The target is 7,8-dihydroneopterin aldolase from Bacteroidota.

Target sequence: MQITIKLKKMRFYAYHGLLPQERITGNNFVVEIIFTADVARSLESDNVDDTINYAAVYNLVKAEMAKPSRLLEHVAGRIFSKIKASFPEITSLKVALAKLNPPVGGEVDASEVIITDNGHPQL

Starting binder sequence: SETRRLIEALERSAREARDSGDKDKEEFEKDFEAIMKSAAENGEFPYNPGMLEAASKPKNGAEALEFVRALRAHFEQYLRSR

Computed backbone of the complex, before any changes:
């Protein structure tokens, strides 16, 4: 049995950005993680060792969000790679990283990059 | 605009702090928050409490000046097509 787990709307104030001023003033970001893993034993055993530690996933995301990059896909890529490496039992993973109120000279609520390995070989 | 005038005043204050080597951190953050409130009230830039954290990071007048200049550039880029 496989279960899909979502960490919804993890909020960070961070300093990623292509514009130099963004790396000083910062922006609000939202990260959402969706993963599928085999956790059938945890459904029956009520044992934390039989499931993926959600706090550990959050802490990995937090650590990468604290390291500024110019490109959002670079940050999202680091998050994706770290989660896959740390939790090899994950069979599918989606990382969505959104910058809120991006400074693009127009009315845009967010710019978002999404990385997924769902249903495909790693591309 | 009143928001631009406030930014220019804070830039002048930061420049004076750089030149004297003396920065009042609490006053700087209070003046910055007034800018954010003014911009939000006038529909110029959404109120962004996360930037208060960024505004708390400058350790001296030179860093405060860098922050205010970055704030102006960020604000202007946000508004470019509005």
């Amino acid at each position: 049995m496989q279960i899909t787990i979502k960490l919804k709307k993890m909020r960070f104030y961070a300093y990623h950005g292509l514009l130099p001023q963004e790396r000083i003033t910062g922006n609000n970001f939202v990260v959402e993680i969706i993963f599928t893993a085999d956790v059938a034993r945890s459904l029956e055993s009520d044992n934390v060792d039989d499931t993926i530690n959600y706090a550990a996933v959050y802490n990995l995301v937090k650590a990468e969000m604290a390291k500024p990059s110019r490109l959002l896909e670079h940050v999202a890529g680091r998050i994706f790679s770290k989660i896959k490496a740390s939790f090899p039992e994950i069979t599918s993973l989606k990382v969505a990283l959104a910058k809120l109120n991006p400074p693009v000279g127009g009315e845009v609520d967010a710019s978002e990059v999404i990385i997924t390995d769902n249903g495909h070989p790693q591309l | 605009s009143e928001t631009r005038r406030l930014i220019e005043a804070l830039e002048r204050s930061a420049r004076e702090a750089r030149d004297s080597g003396d920065k009042d951190k609490e006053e700087f953050e209070k003046d910055f928050e007034a800018i954010m409130k003014s911009a939000a009230e006038n529909g110029e830039f959404p109120y962004n409490p996360g930037m208060l954290e960024a505004a708390s990071k400058p350790k001296n007048g030179a860093e405060a000046l860098e922050f205010v200049r970055a704030l102006r550039a960020h604000f202007e880029q946000y508004l470019r097509s509005r």

Every structure and binding outcome described here comes from a prediction model, not from an experiment.

The first variant, Q77E, is a far poorer predicted binder than the starting design. In the binder's fourth helix, Q77 rests against target L19 and P103 and forms a backbone-to-backbone hydrogen bond with target G105. Glutamate keeps only the P103 contact. Elsewhere, binder K57 loses its bond to target Y15, Y78 leaves target P103, and S81 loses its backbone bond to target G105. Glutamate is about the size of glutamine but charged, and the spread of the losses suggests that this particular binder settles differently with it.

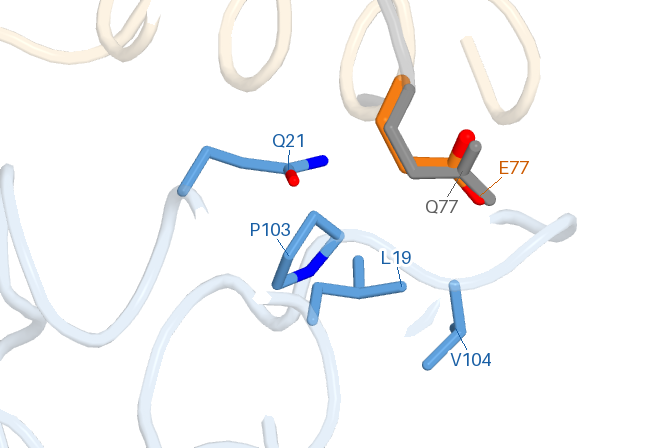
Q77E near target L19, Q21, P103 and V104, with the old side chain in gray, the new one in orange and target residues in blue. Dashes in these pictures mark polar contacts in a single prediction; a bond that most other predictions lack is treated as absent in the text.

A54N also ranks far worse. Binder A54, in the third helix, lies against target Y15 and T25, and with asparagine there the model cannot place the binder reliably. A small methyl group may suit a spot where a larger, polar amide finds neither room nor a partner.

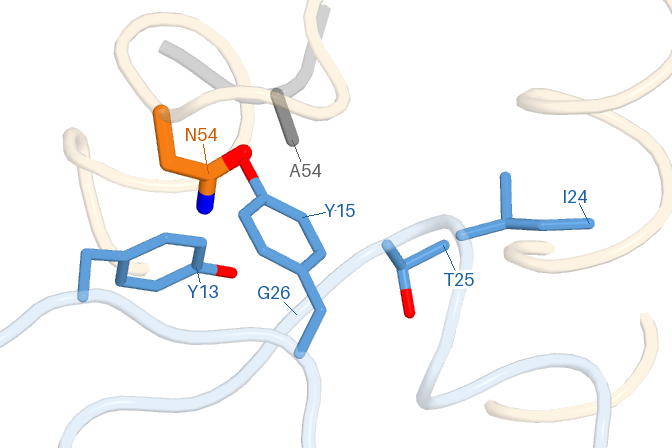
A54N, overlaid on the earlier design's pose, with target Y13, Y15, I24, T25 and G26.

With K57Y, the binder is much less likely to bind, by the model. K57, also in the third helix, hydrogen-bonds to target Y15, while the variant has no dependable binding position. Tyrosine can form hydrogen bonds too, but its rigid ring probably cannot put a donor where lysine's flexible chain does.

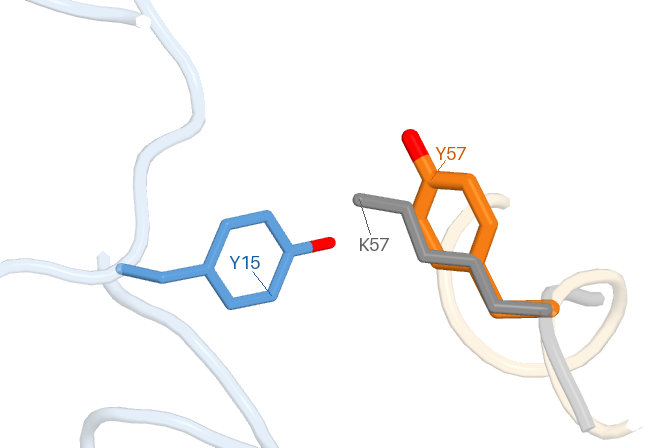
K57Y beside target Y15, superimposed on the earlier design's pose.

H74L is predicted to be very harmful. From the fourth helix, binder H74 both hydrogen-bonds to target T25 and leans on P103. Leucine offers a greasy surface but no side-chain hydrogen bond, and the arrangement of the complex becomes uncertain.

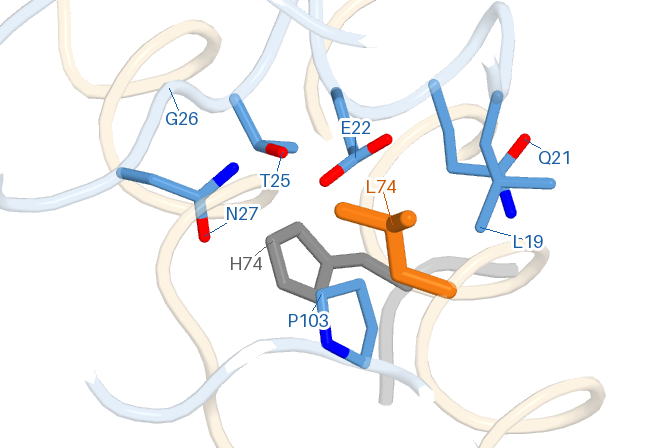
H74L, set onto the earlier design's pose, among target residues including Q21, T25, N27 and P103.

H74M ranks worse as well, though less severely. Methionine keeps the contact with target P103 and reaches Q21 and E22, but the bond to T25 is gone. Binder Q77 also loses its backbone bond to target G105, and Y78 comes away from target N101 and P103. Methionine's flexibility may make it easier to accommodate than leucine, yet both results suggest that hydrophobic contact cannot stand in for histidine's polar ring.

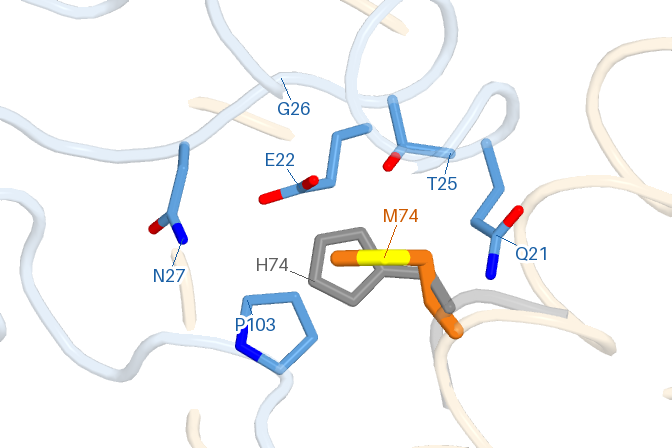
H74M with target Q21, E22, T25, G26, N27 and P103.

M51Y makes a much poorer predicted binder. Binder M51, in the third helix, only grazes target Y13, T25 and G26, and tyrosine leaves the model unsure how the proteins meet. Light contact need not mean spare room: a broad ring may not fit where a pliable chain does.

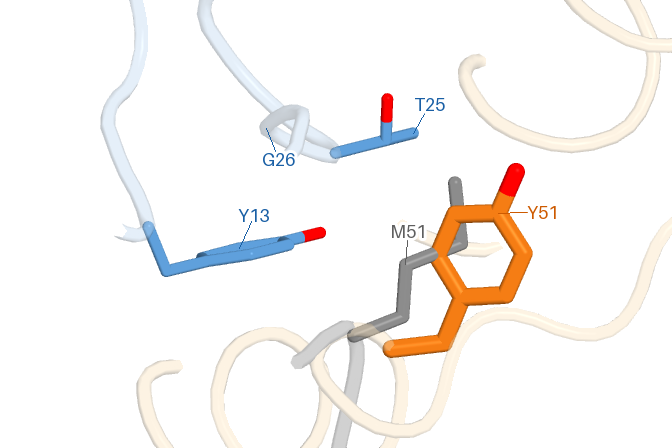
M51Y near target Y13, T25 and G26.

L71F ranks better and replaces the starting design as the incumbent. At this fourth-helix position, both leucine and phenylalanine merely brush target T25. The changes lie elsewhere: binder M51 now sits against target T25, while A54 loses its contact with T25 and Q77 its contact with target L19. The larger ring may adjust how the binder's helices pack together, but the contacts alone do not explain the gain.

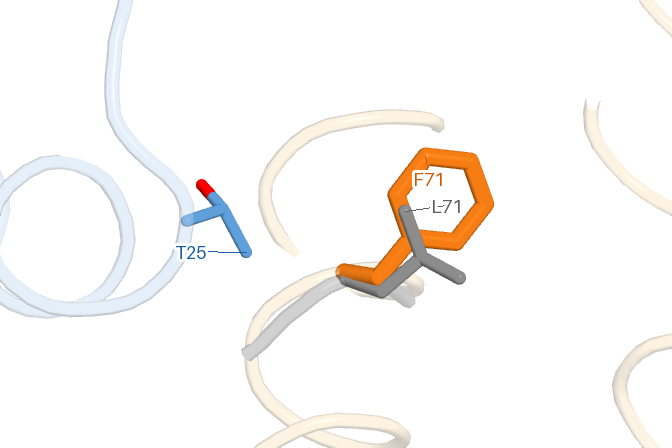
L71F beside target T25.

K57N, made on the incumbent that now carries F71, is predicted to be very harmful. The lysine still bonds to target Y15 in this background, and asparagine yields no trustworthy model of the complex. Although polar, it is uncharged and probably too short to bridge the same distance.

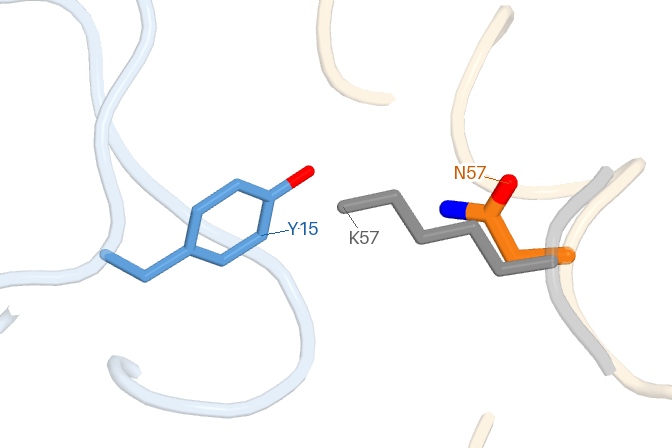
K57N and target Y15, with the variant overlaid on the earlier design's pose.

K57Y, retried alongside F71, again ranks far worse. The lysine that bonds to target Y15 is removed, and the binder's placement is once more unresolved. The change at position 71 does not make an aromatic ring an acceptable substitute.

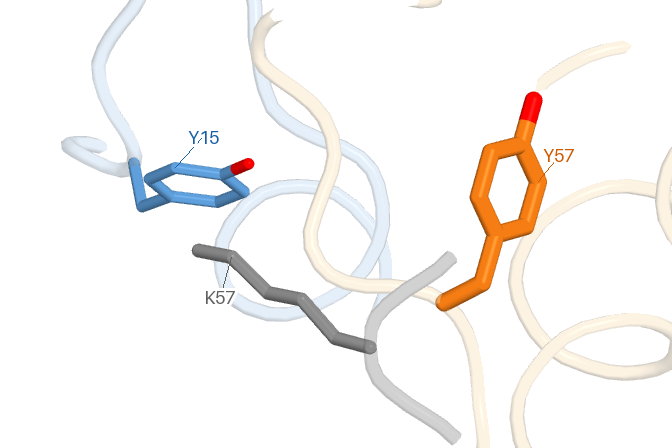
K57Y laid onto the earlier design's pose, next to target Y15.

Repeating M51Y on the incumbent gives a variant far less likely to bind, by the model. Methionine now packs against target T25, so there is a firmer contact to lose, and no convincing docking emerges with tyrosine. The same result in both backgrounds points to the ring's bulk or rigidity as the likely problem.

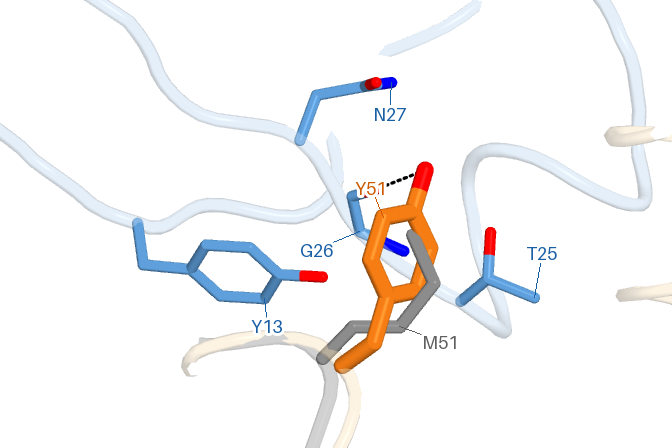
M51Y with target Y13, T25, G26 and N27.

A70Q is a far poorer predicted binder than the incumbent. Binder A70, in the fourth helix, nestles against target Q21 and I24, and with glutamine the model finds no clear way to seat the binder. An alanine in direct contact implies a close approach, which a long side chain would probably obstruct.

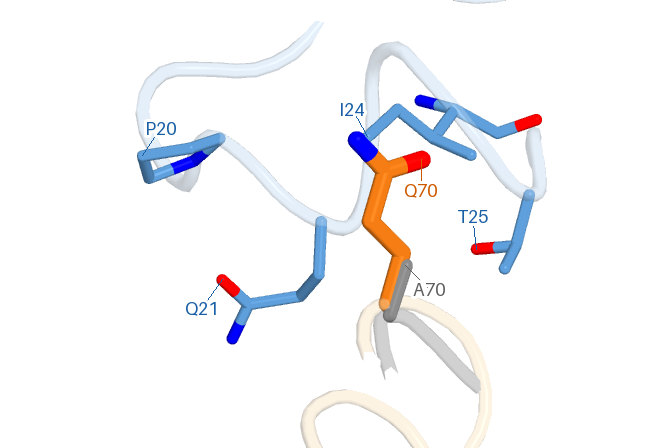
A70Q, superimposed on the earlier design's pose, near target P20, Q21, I24 and T25.

K57G ranks far worse. Glycine has no side chain to bond with target Y15 and may loosen the third helix, and the binding geometry is again uncertain. Since a ring, a short amide and no side chain at all fare alike, the position seems to need lysine's reach and charged tip.

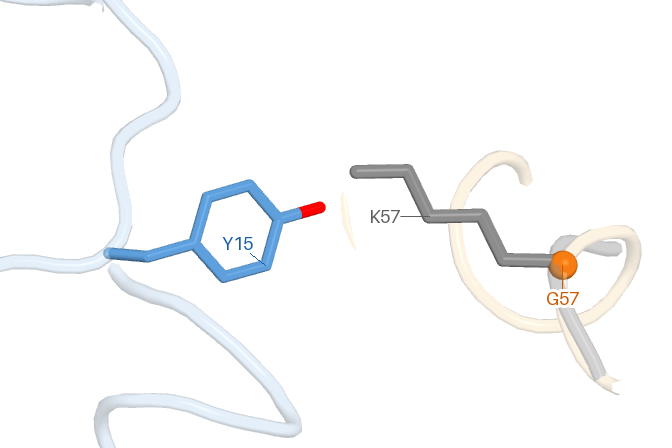
K57G by target Y15, shown on the earlier design's pose.

By the model, A70G is much less likely to bind. It removes the methyl group that meets target Q21 and I24, and no reliable complex results. Glycine would leave a gap and favors helices less than alanine does. Taken with A70Q, this suggests a snug site that tolerates neither growth nor shrinkage.

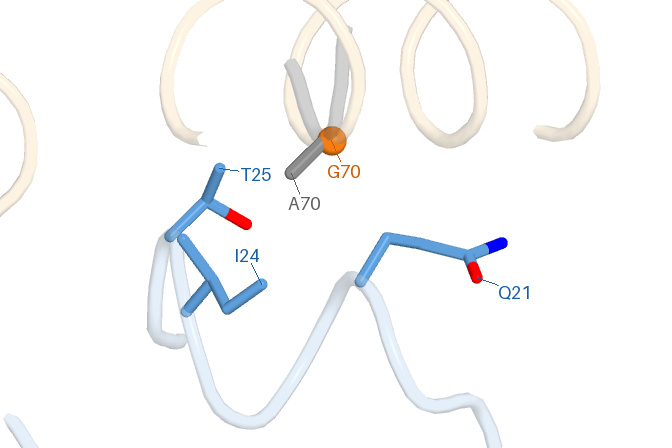
A70G, overlaid on the earlier design's pose, with target Q21, I24 and T25.

G50N is predicted to be very harmful. Binder G50, in the third helix, is only just within reach of target Y13, and asparagine makes real contact with that residue. However, binder P46 and Y78 both lose target N101, and H74 loses target P103. The added side chain may act as a wedge, gaining a local contact while shifting the binder away from the target's loop.

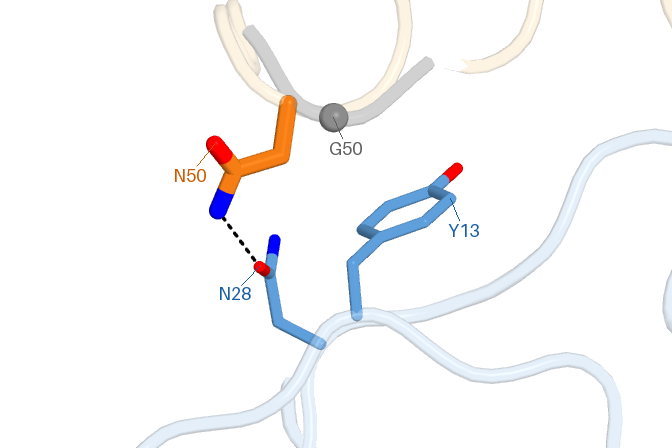
G50N near target Y13 and N28.

R80Q is predicted to be harmless, ranking about level with the incumbent, and is not carried forward. Binder R80, late in the fourth helix, only skims target G105, and glutamine makes no lasting contact with the target. The arginine appears to contribute little in this design.

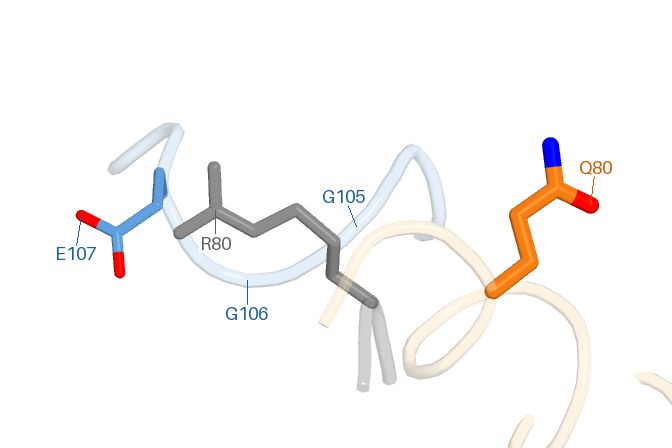
R80Q with target G105, G106 and E107.

Q77E, this time combined with F71, is a better predicted binder and becomes the incumbent. Glutamate keeps glutamine's contact with target P103 and the backbone bond to G105, and restores the contact with target L19. Nearby, binder R80 gains a hydrogen bond to the backbone of target V104, while R82 settles against target G106 and bonds to its backbone. The negative charge might help orient these arginines. Yet the same replacement ranks far worse on the starting design, so its benefit depends on F71, for reasons the contacts leave unclear. A replacement rejected in one background can be worth retesting in another.

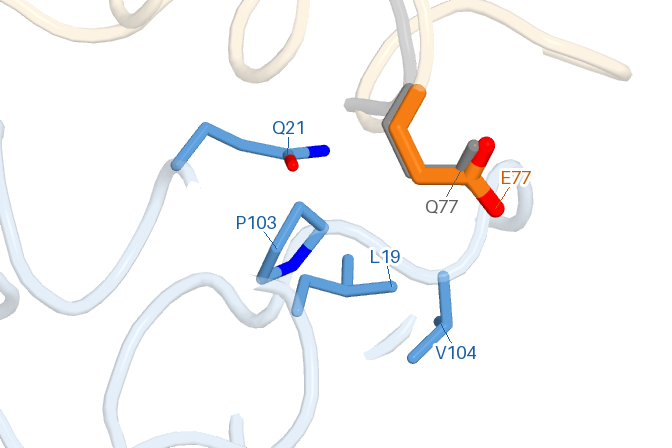
Q77E alongside target L19, Q21, P103 and V104.

The best design overall is L71F/Q77E, which ranks better than the starting design and has a confidently predicted interface.

Final binder sequence: SETRRLIEALERSAREARDSGDKDKEEFEKDFEAIMKSAAENGEFPYNPGMLEAASKPKNGAEALEFVRAFRAHFEEYLRSR

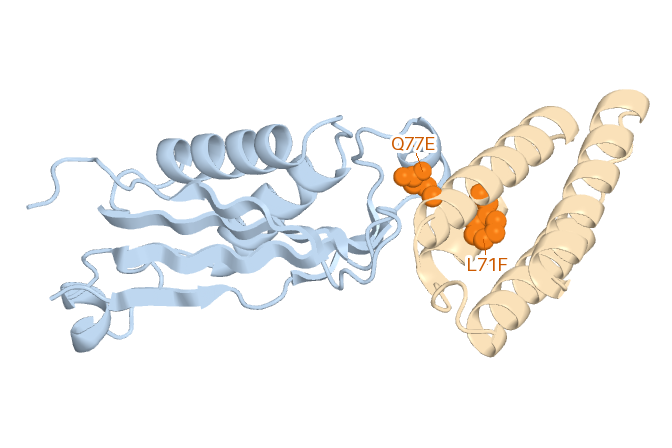
The whole final complex, with the target in pale blue, the binder in pale orange and the L71F/Q77E side chains as orange spheres.

For this target, the predictions favor a binder that fits closely against Y15 and the Q21 to T25 helix while following the N101 to E107 loop. On the binder, they favor a long, charged lysine at 57 to bond with target Y15, and histidine at 74 to bond with target T25 and N27 while resting on P103. Tight spots call for small residues: glycine at 50, and alanine at 54 and 70. Flexible methionine suits 51, and phenylalanine suits 71, with glutamate at 77 favored only in its company.

Binder E77, R80, S81 and R82 hold the target loop through its backbone, although R80 seems dispensable before E77 is added. Binder P46, N48, E66, F67, A73 and Y78 complete the interface, but no variant tests them. The predictions argue against tyrosine at 51, asparagine at 50 or 54, resizing A70, and giving up the hydrogen-bonding side chains at 57 and 74, even in exchange for new contacts.